# Nanobody mutations against an NmrA-like family protein

The target is an NmrA-like family protein from Paenibacillaceae, possibly a single domain of it.

Target sequence: MIIVTGANGKLGRAVVEQLLDRVPAEQIGVSVRDPNQAQELQGRGVRVRRGDFDDAESLHRAFEGASQVLIVSAGIMGEAGIPHGIRQHQAAIDAAKQAGASQVLYTSHMGSSPTSPFAPMIHHAATEELLQASGMAFTSLRNGYYAASVLMLIG

Starting nanobody (both chains are numbered sequentially): EVQLVESGGGTVQPGGSLRLSCEVSGTIGRMIYMGWDRQAPGKQRELVATIFSSGTTLYADSVKGRFAISRDKDKNTVYLEMNNLKPEDTAVYYCDVLTLDRRTGEITKSWGQGTQVTVSS

The predicted pose of the binder on its target:
């Protein structure tokens, strides 16, 4: 099963829509903070589960049966948000590893904060360090490159 | 508990150079990155340079080409080579570290007390 996080956001939803054109809906799961905003996807046969990066138990349930996971970056608010954002990504990486995922994709939309472009760059680079340390195969895609994400998930 | 001790600050003329050092000690989990922030009078604290455990480095645009961050893994020390210093570089410089406690999963960012850099004629 392919799991997509952040499917209520622009990038995550675009990935799910493209996957629906290429694979059966029952092979797609979404991990979203508010399942009520993904009811349309559920009506199309997509598995919808609550997954909150601040709730490790929710991520374990949302990632059940994953063969591949797309982690869409959690946003941060400046430098002060970096430790929390990294903790959020560590929780998602741990859940993907515990699910036995063979591949993790990590991607972000447009990366930069309006007030500090440097802090998002640190956040993404630190996330790549965590992925490398996890021992799972991974690919990091920045700037919302959803077409490449879809090809790598189905490939 | 992590302790950070900065040194190497001082007063220099425009165009001068300084080398900051930061020695990190105490209970240290896995280091994710180390770096330098600065805060000038009346301004917000800003990121200057970061070095990751992999050796990857990142710099603020205002210091690229003039500053170089490095670390000595054996001494648990991070350095900032500051060249072609400008009055705008006048600030208190803080060393920081982000660590992951492998036993608890806790991620903590710690700062030192800071060292003053003054660039004036």
């Amino acid at each position: 099963m392919i799991i997509v996080t952040g499917a209520n956001g622009k990038l995550g939803r675009a990935v799910v829509e493209q996957l629906l054109d290429r694979v059966p809906a029952e092979q797609i799961g979404v991990s979203v903070r508010d399942p009520n905003q993904a009811q349309e996807l559920q009506g199309r046969g997509v598995r919808v589960r609550r997954g909150d990066f601040d709730d490790a138990e929710s991520l374990h349930r949302a990632f059940e049966g994953a063969s591949q996971v797309l982690i869409v970056s959690a946003g941060i608010m400046g430098e002060a948000g970096i430790p929390h954002g990294i903790r959020q990504h560590q929780a998602a990486i741990d859940a993907a590893k515990q699910a036995g995922a063979s591949q993790v994709l990590y991607t972000s939309h447009m990366g930069s904060s309006p007030t500090s472009p440097f802090a998002p760059m640190i956040h993404h680079a630190a996330t790549e360090e965590l992925l490398q340390a996890s021992g799972m195969a991974f690919t990091s895609l920045r700037n919302g490159y959803y077409a490449a994400s879809v090809l790598m998930l189905i490939g | 508990e992590v302790q950070l001790v900065e040194s190497g600050g001082g007063t220099v003329q425009p165009g001068g150079s300084l080398r900051l050092s930061c020695e990190v000690s105490g209970t240290i989990g896995r280091m994710i990155y180390m770096g330098w922030d600065r805060q000038a009078p009346g301004k917000q604290r800003e990121l200057v340079a970061t070095i990751f455990s992999s050796g990857t480095t990142l710099y603020a645009d205002s210091v690229k080409g003039r500053f170089a961050i490095s670390r000595d893994k054996d001494k648990n020390t991070v350095y900032l080579e500051m060249n072609n210093l400008k009055p705008e570089d006048t600030a208190v410089y803080y060393c920081d570290v982000l660590t992951l406690d492998r036993r608890t999963g806790e991620i903590t960012k710690s700062w030192g007390q800071g060292t003053q850099v003054t660039v004036s004629s």

None of these binders has been made or tested, so every structure and binding effect here is a prediction.

## I32V, T56R and G105S

Relative to the starting nanobody, I32V, T56R and G105S are predicted to make the interaction with the target stronger. In CDR2, T56 has no lasting contact, whereas the longer, positively charged R56 forms a salt bridge with the target's E128. In CDR1, V32 rests against target A126 just as isoleucine does, and CDR3 position 105 makes no regular contact as either residue. The salt bridge is the likeliest source of the gain, though the mutations arrive together. This candidate becomes the parent sequence.

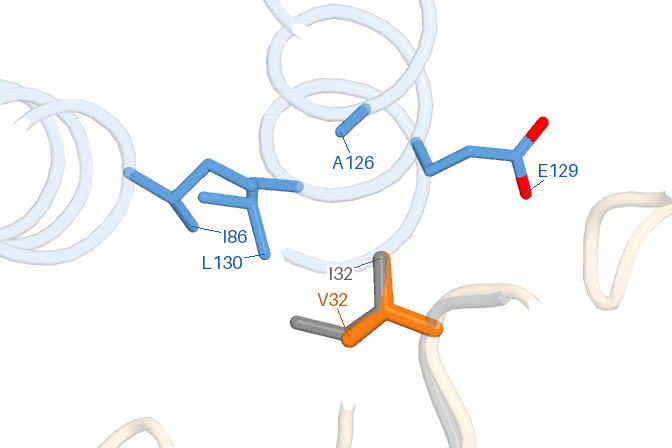
I32V near target I86, A126, E129 and L130, with the old side chain gray, the new one orange and target residues blue. The close-ups each come from a single predicted structure, whose polar contacts are dashed; the text goes by what most predictions agree on, which may be fewer bonds.

## S53Y, L58R and Y59R

My read on S53Y, L58R and Y59R is a probable loss in predicted affinity. All three lie in CDR2. Y53 gives up serine's hydrogen bond to target E129, and position 59 only grazes target F118 before and after. L58 lies against a hydrophobic patch formed by the target's F118, M121 and I122. Arginine there loses M121 and brings a positive charge near target R142, plausibly a poor trade. Framework L47 also loses target I122. The parent sequence stays.

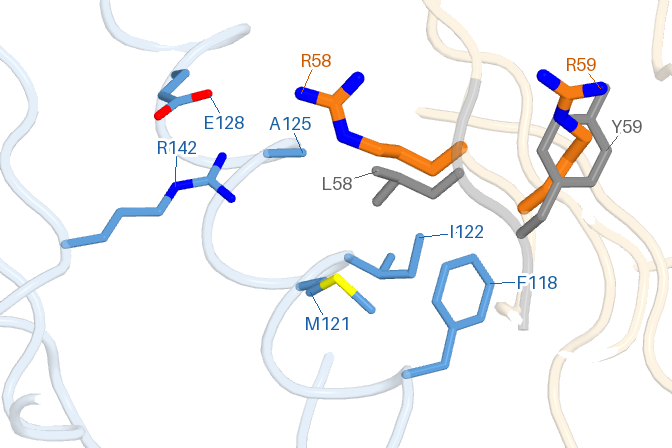
L58R and Y59R beside target F118, M121, I122 and R142.

## R30L, S53R and L58F

Under R30L, S53R and L58F, the computed affinity moves upward. F58 keeps leucine's hydrophobic contacts and extends them to target A125, so its ring appears to cover the patch better. R53 only brushes target E129, losing serine's hydrogen bond, and L30 in CDR1 remains peripheral, near target A133.

Elsewhere, binder V32 reaches target E129, S105 hydrogen-bonds to target D94, and L47 loses target I122 but gains a backbone hydrogen bond with target E79. The binder's D37 and D96 no longer sit close to the like charge of E79. With so much adjusting, no single mutation can take the credit. All three enter the parent sequence.

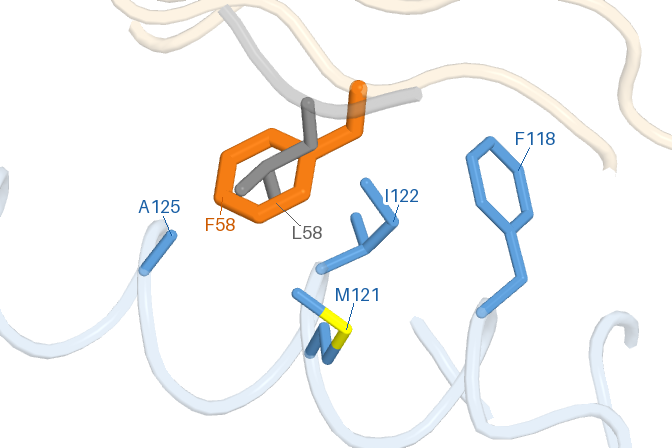
L58F beside target F118, M121, I122 and A125.

## Y33G, S54T and F58W

There is reason to expect that Y33G, S54T and F58W make binding weaker. Glycine removes the CDR1 ring that lies against target I122 and A126. T54 touches target A125 and E128 but lacks serine's hydrogen bond to E129, and the bulkier W58 holds only F118 and M121 of its patch. The binder adopts a different pose, perhaps because both positions 33 and 58 let go of I122. The parent sequence is kept.

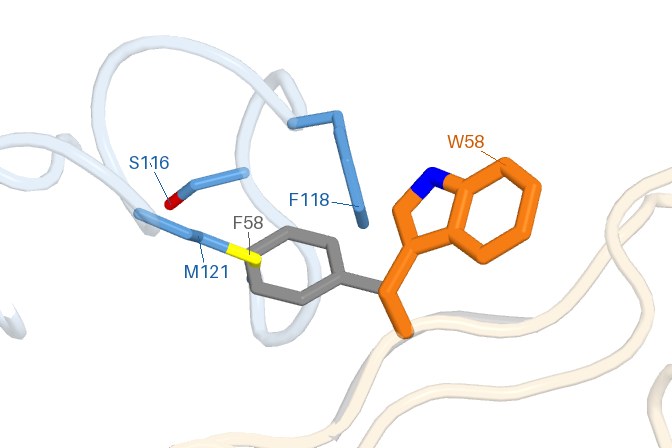
F58W near target S116, F118 and M121, with the old binder laid onto the new pose.

## R53I, L100A and R102T

Compared with the parent sequence, R53I, L100A and R102T make the modelled interaction much weaker. The candidate has no reliable placement, so only the old contacts can be read. In CDR3, L100 leans on target Q90 and R102 hydrogen-bonds to the backbone of target A133, and shorter side chains may reach neither. R53I also removes a positive charge beside target E129. None of these mutations is retained.

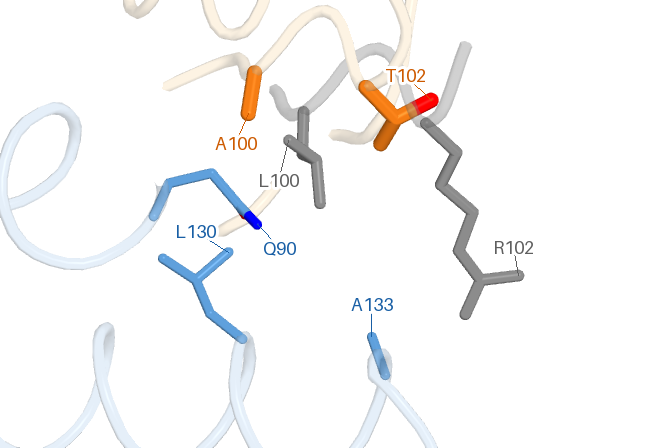
L100A and R102T with target Q90, L130 and A133.

## V32W, R56H and R102W

For V32W, R56H and R102W, my read is a probable large loss in predicted affinity. Again the model settles on no dependable pose. V32 sits against target A126 and E129, where tryptophan may be too bulky. In this parent, R56 forms salt bridges with target E128 and E129 and hydrogen-bonds to the backbone of A125, which a shorter, mostly neutral histidine is unlikely to reproduce. R102W replaces the arginine that bonds to target A133. The parent sequence is unchanged.

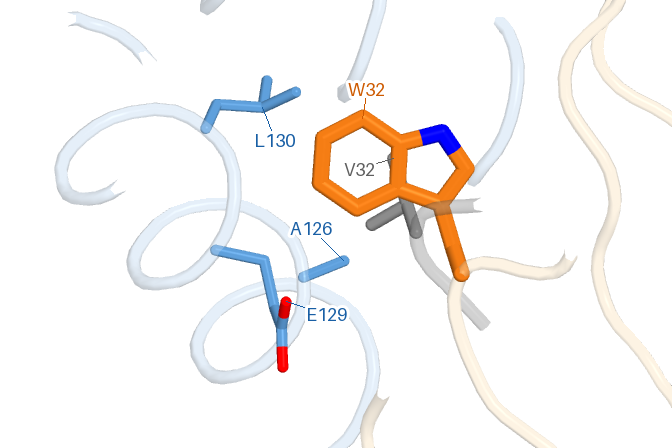
V32W next to target A126, E129 and L130.

## Y33T, F52L and L98H

With Y33T, F52L and L98H, the predicted affinity moves sharply downward. F52 in CDR2 spans the target's helical I122, A125, A126 and E129, but leucine keeps only A125. T33 retains I122 and loses A126. In CDR3, the more polar H98 leaves target P83 and I86 for I122. Binder V32 and R56 also lose their hold on target E129 and A125, respectively. Thinning the central hydrophobic contacts seems the likely cost, and the candidate is dropped.

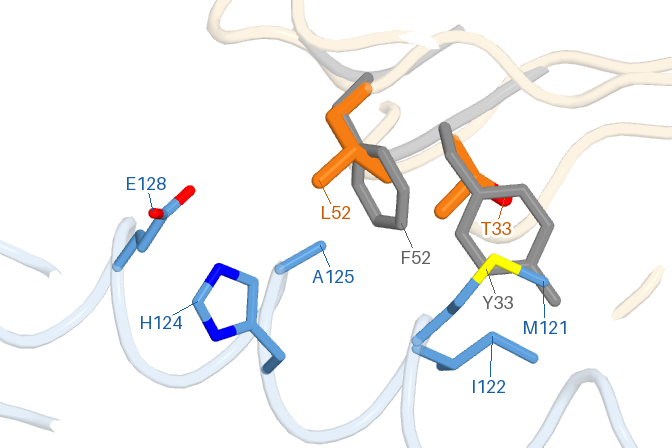
F52L and Y33T near target M121, I122 and A125, with the old binder laid onto the new pose.

## F58W, Y59E and R102K

F58W, Y59E and R102K can be expected to make binding much weaker. W58 again loses target I122 and A125, suggesting that tryptophan fits this patch poorly. E59 loses tyrosine's faint contact with target F118, and K102 merely skims target Q90 and A133, without arginine's hydrogen bond. As the pose shifts, binder Y33 separates from target A126 and L47 from target E79. The parent sequence stands.

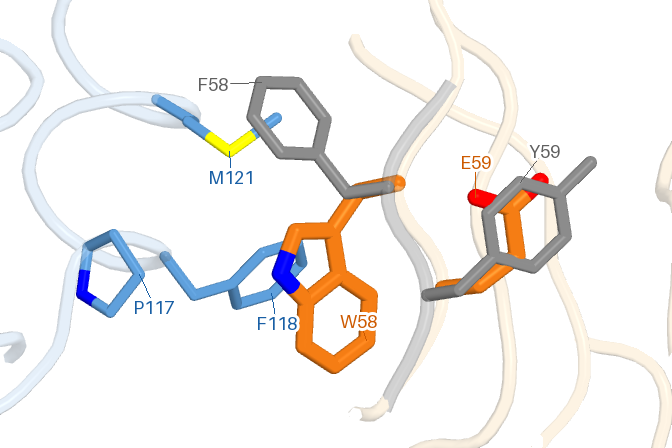
F58W and Y59E near target P117, F118 and M121, with the old binder laid onto the new pose.

## M31I, L100Y and E106D

Against the parent sequence, M31I, L100Y and E106D make the predicted interaction weaker. Y100 keeps leucine's contact with target Q90, adds a hydrogen bond to it and reaches target L130. Positions 31 in CDR1 and 106 in CDR3 have no consistent contact before or after. These contacts do not explain the loss, and the mutations are not carried forward.

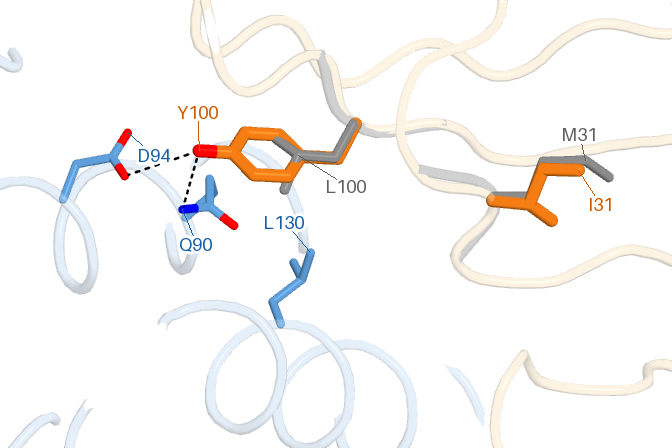
L100Y and M31I, shown with target Q90, D94 and L130.

## Y33I and F58K

I read Y33I and F58K as a probable large loss in computed affinity. No trustworthy pose emerges. Both mutations remove rings that touch target I122, and lysine puts a charge at the hydrophobic patch, as arginine did earlier. Either could be responsible. The parent sequence remains in place.

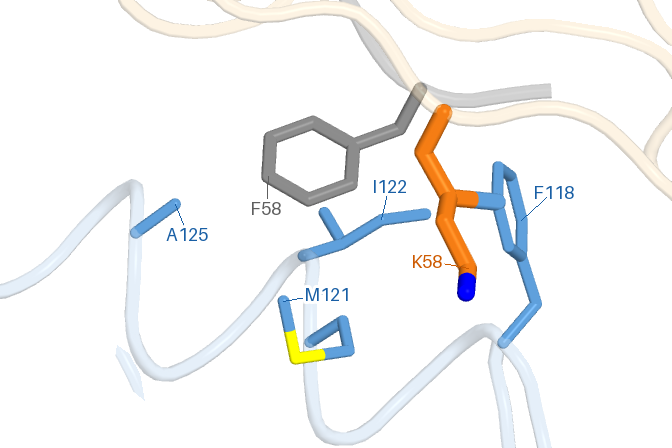
F58K at target F118, M121, I122 and A125.

## Y33L and F52H

Under Y33L and F52H, the modelled affinity falls steeply. The candidate cannot be placed with confidence. The parent's Y33 and F52 both cover target I122 and A126, and a smaller leucine paired with a polar histidine probably covers that nonpolar surface poorly. Neither mutation is kept.

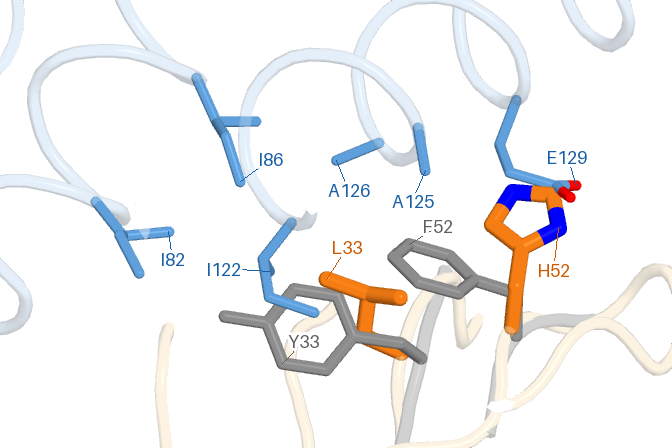
Y33L and F52H near target I122, A125, A126 and E129, with the variant laid onto the earlier design's pose.

## F52Y and R53G

There are grounds to expect that F52Y and R53G make binding much weaker. In a different pose, Y52 touches target M121 and A125, leaving I122, A126 and E129. G53, like arginine, makes only marginal contact with target E129. The added hydroxyl may not fit at position 52, or glycine may loosen CDR2, and this pair cannot distinguish the two. The parent sequence is retained.

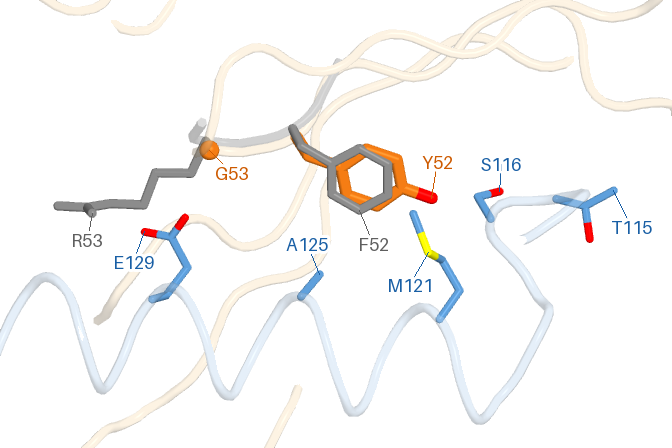
F52Y and R53G near target M121, A125 and E129, with the old binder laid onto the new pose.

## M31I and S54R

Relative to the parent sequence, M31I and S54R are predicted to make the interaction stronger. S54 offers a hydrogen bond to target E129. R54 forms a salt bridge and a backbone hydrogen bond with that glutamate, hydrogen-bonds to target Q132, and lies along both. Binder R56 gives up target A125 and E129 but keeps its bridge to E128. Since position 31 still makes no steady contact, S54R is the likelier contributor, though it is not tested alone. This candidate becomes the parent sequence.

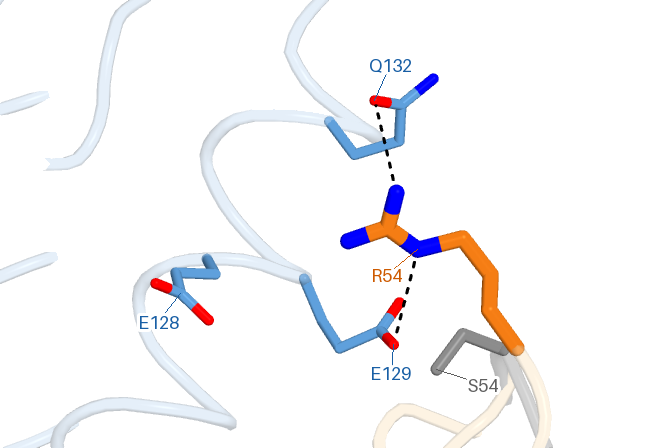
S54R beside target E128, E129 and Q132.

## F58Y, R102D and S105H

My read on F58Y, R102D and S105H is probably no real difference in predicted affinity. Y58 preserves phenylalanine's contacts. R102 only grazes target A133 in this parent, so D102 has little contact to lose. H105 keeps the hydrogen bond to target D94, adds one to Q90 and rests against both, without a net benefit. The mutations may each be tolerated or may offset one another. The parent sequence stays.

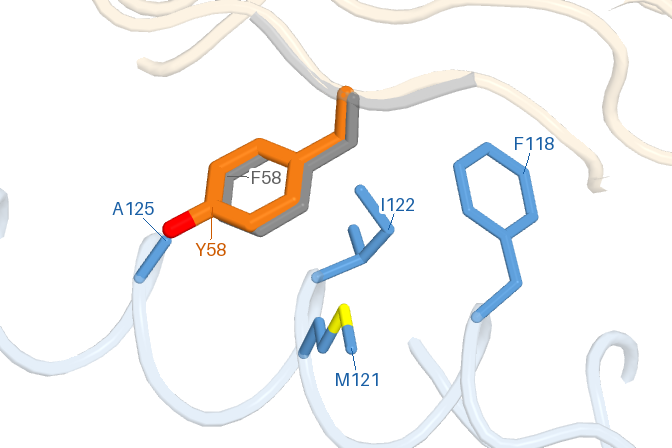
F58Y beside target F118, M121, I122 and A125.

## L30I, R56Y and I107M

With L30I, R56Y and I107M, the computed affinity moves far downward. Y56 lies against target R142, removing a like-charge pairing but also the salt bridge to E128. In CDR3, I107 contacts target I86 and R87, with a backbone hydrogen bond to R87, whereas M107 moves to I82 and I122. I30 now touches target E129.

In the shifted pose, binder V32 trades target E129 for A125, T50 trades I122 for F118, Y33 gains F118, and L47 loses E79. The new contacts apparently fail to replace the anchors at positions 56 and 107. The parent sequence is kept.

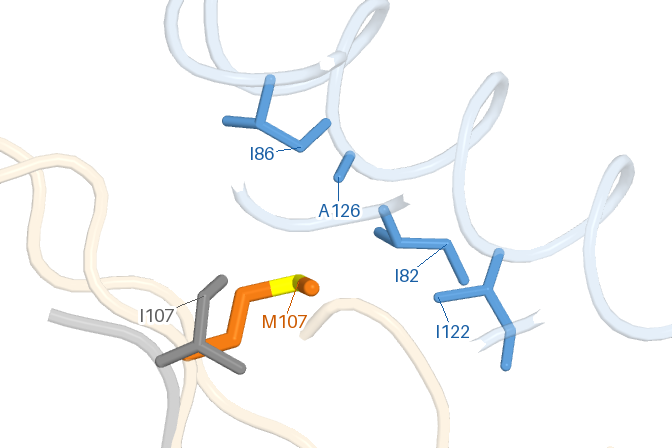
I107M near target I82, I86, I122 and A126, with the old binder laid onto the new pose.

## The resulting design

The best design is the candidate that adds M31I and S54R. In all, it carries R30L, M31I, I32V, S53R, S54R, T56R, L58F and G105S. It is predicted to bind far better than the starting nanobody, with a confidently modelled interface.

Final sequence: EVQLVESGGGTVQPGGSLRLSCEVSGTIGLIVYMGWDRQAPGKQRELVATIFRRGRTFYADSVKGRFAISRDKDKNTVYLEMNNLKPEDTAVYYCDVLTLDRRTSEITKSWGQGTQVTVSS

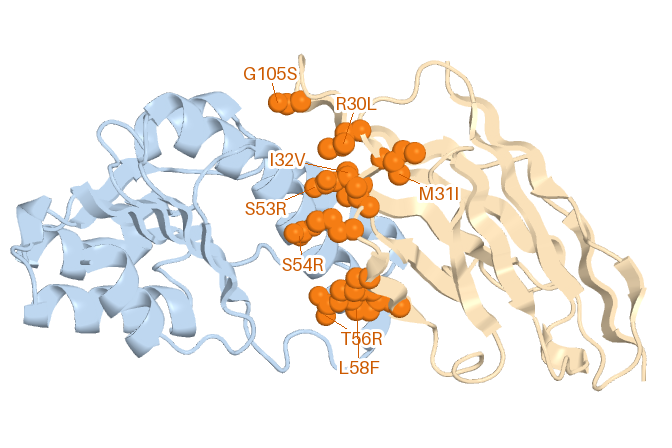
The final complex, with the target pale blue, the binder pale orange and side chains that differ from the start as orange spheres.

## What this target wants

Every candidate combines mutations, so preferences at single positions are inferences. The predictions favor aromatic cover for the target's helical F118, M121, I122, A125 and A126, supplied by binder Y33, F52 and F58, with a modest side chain such as valine at 32. Tyrosine also appears acceptable at 58.

Beside that patch, they favor arginines at binder positions 53, 54 and 56. In the final model, R53 and R54 form salt bridges with target E129 and R56 with E128. They also favor keeping binder L98 and I107 against the target's P83, I86 and R87 stretch, with framework L47 at target E79, L100 at Q90 and a hydrogen-bonding residue at 105 facing D94.

The predictions argue against replacing Y33 or F52, putting tryptophan or a positive charge at 58, or giving up R56. Extra contacts alone are no reason to accept a mutation, especially when the pose shifts and established ones disappear.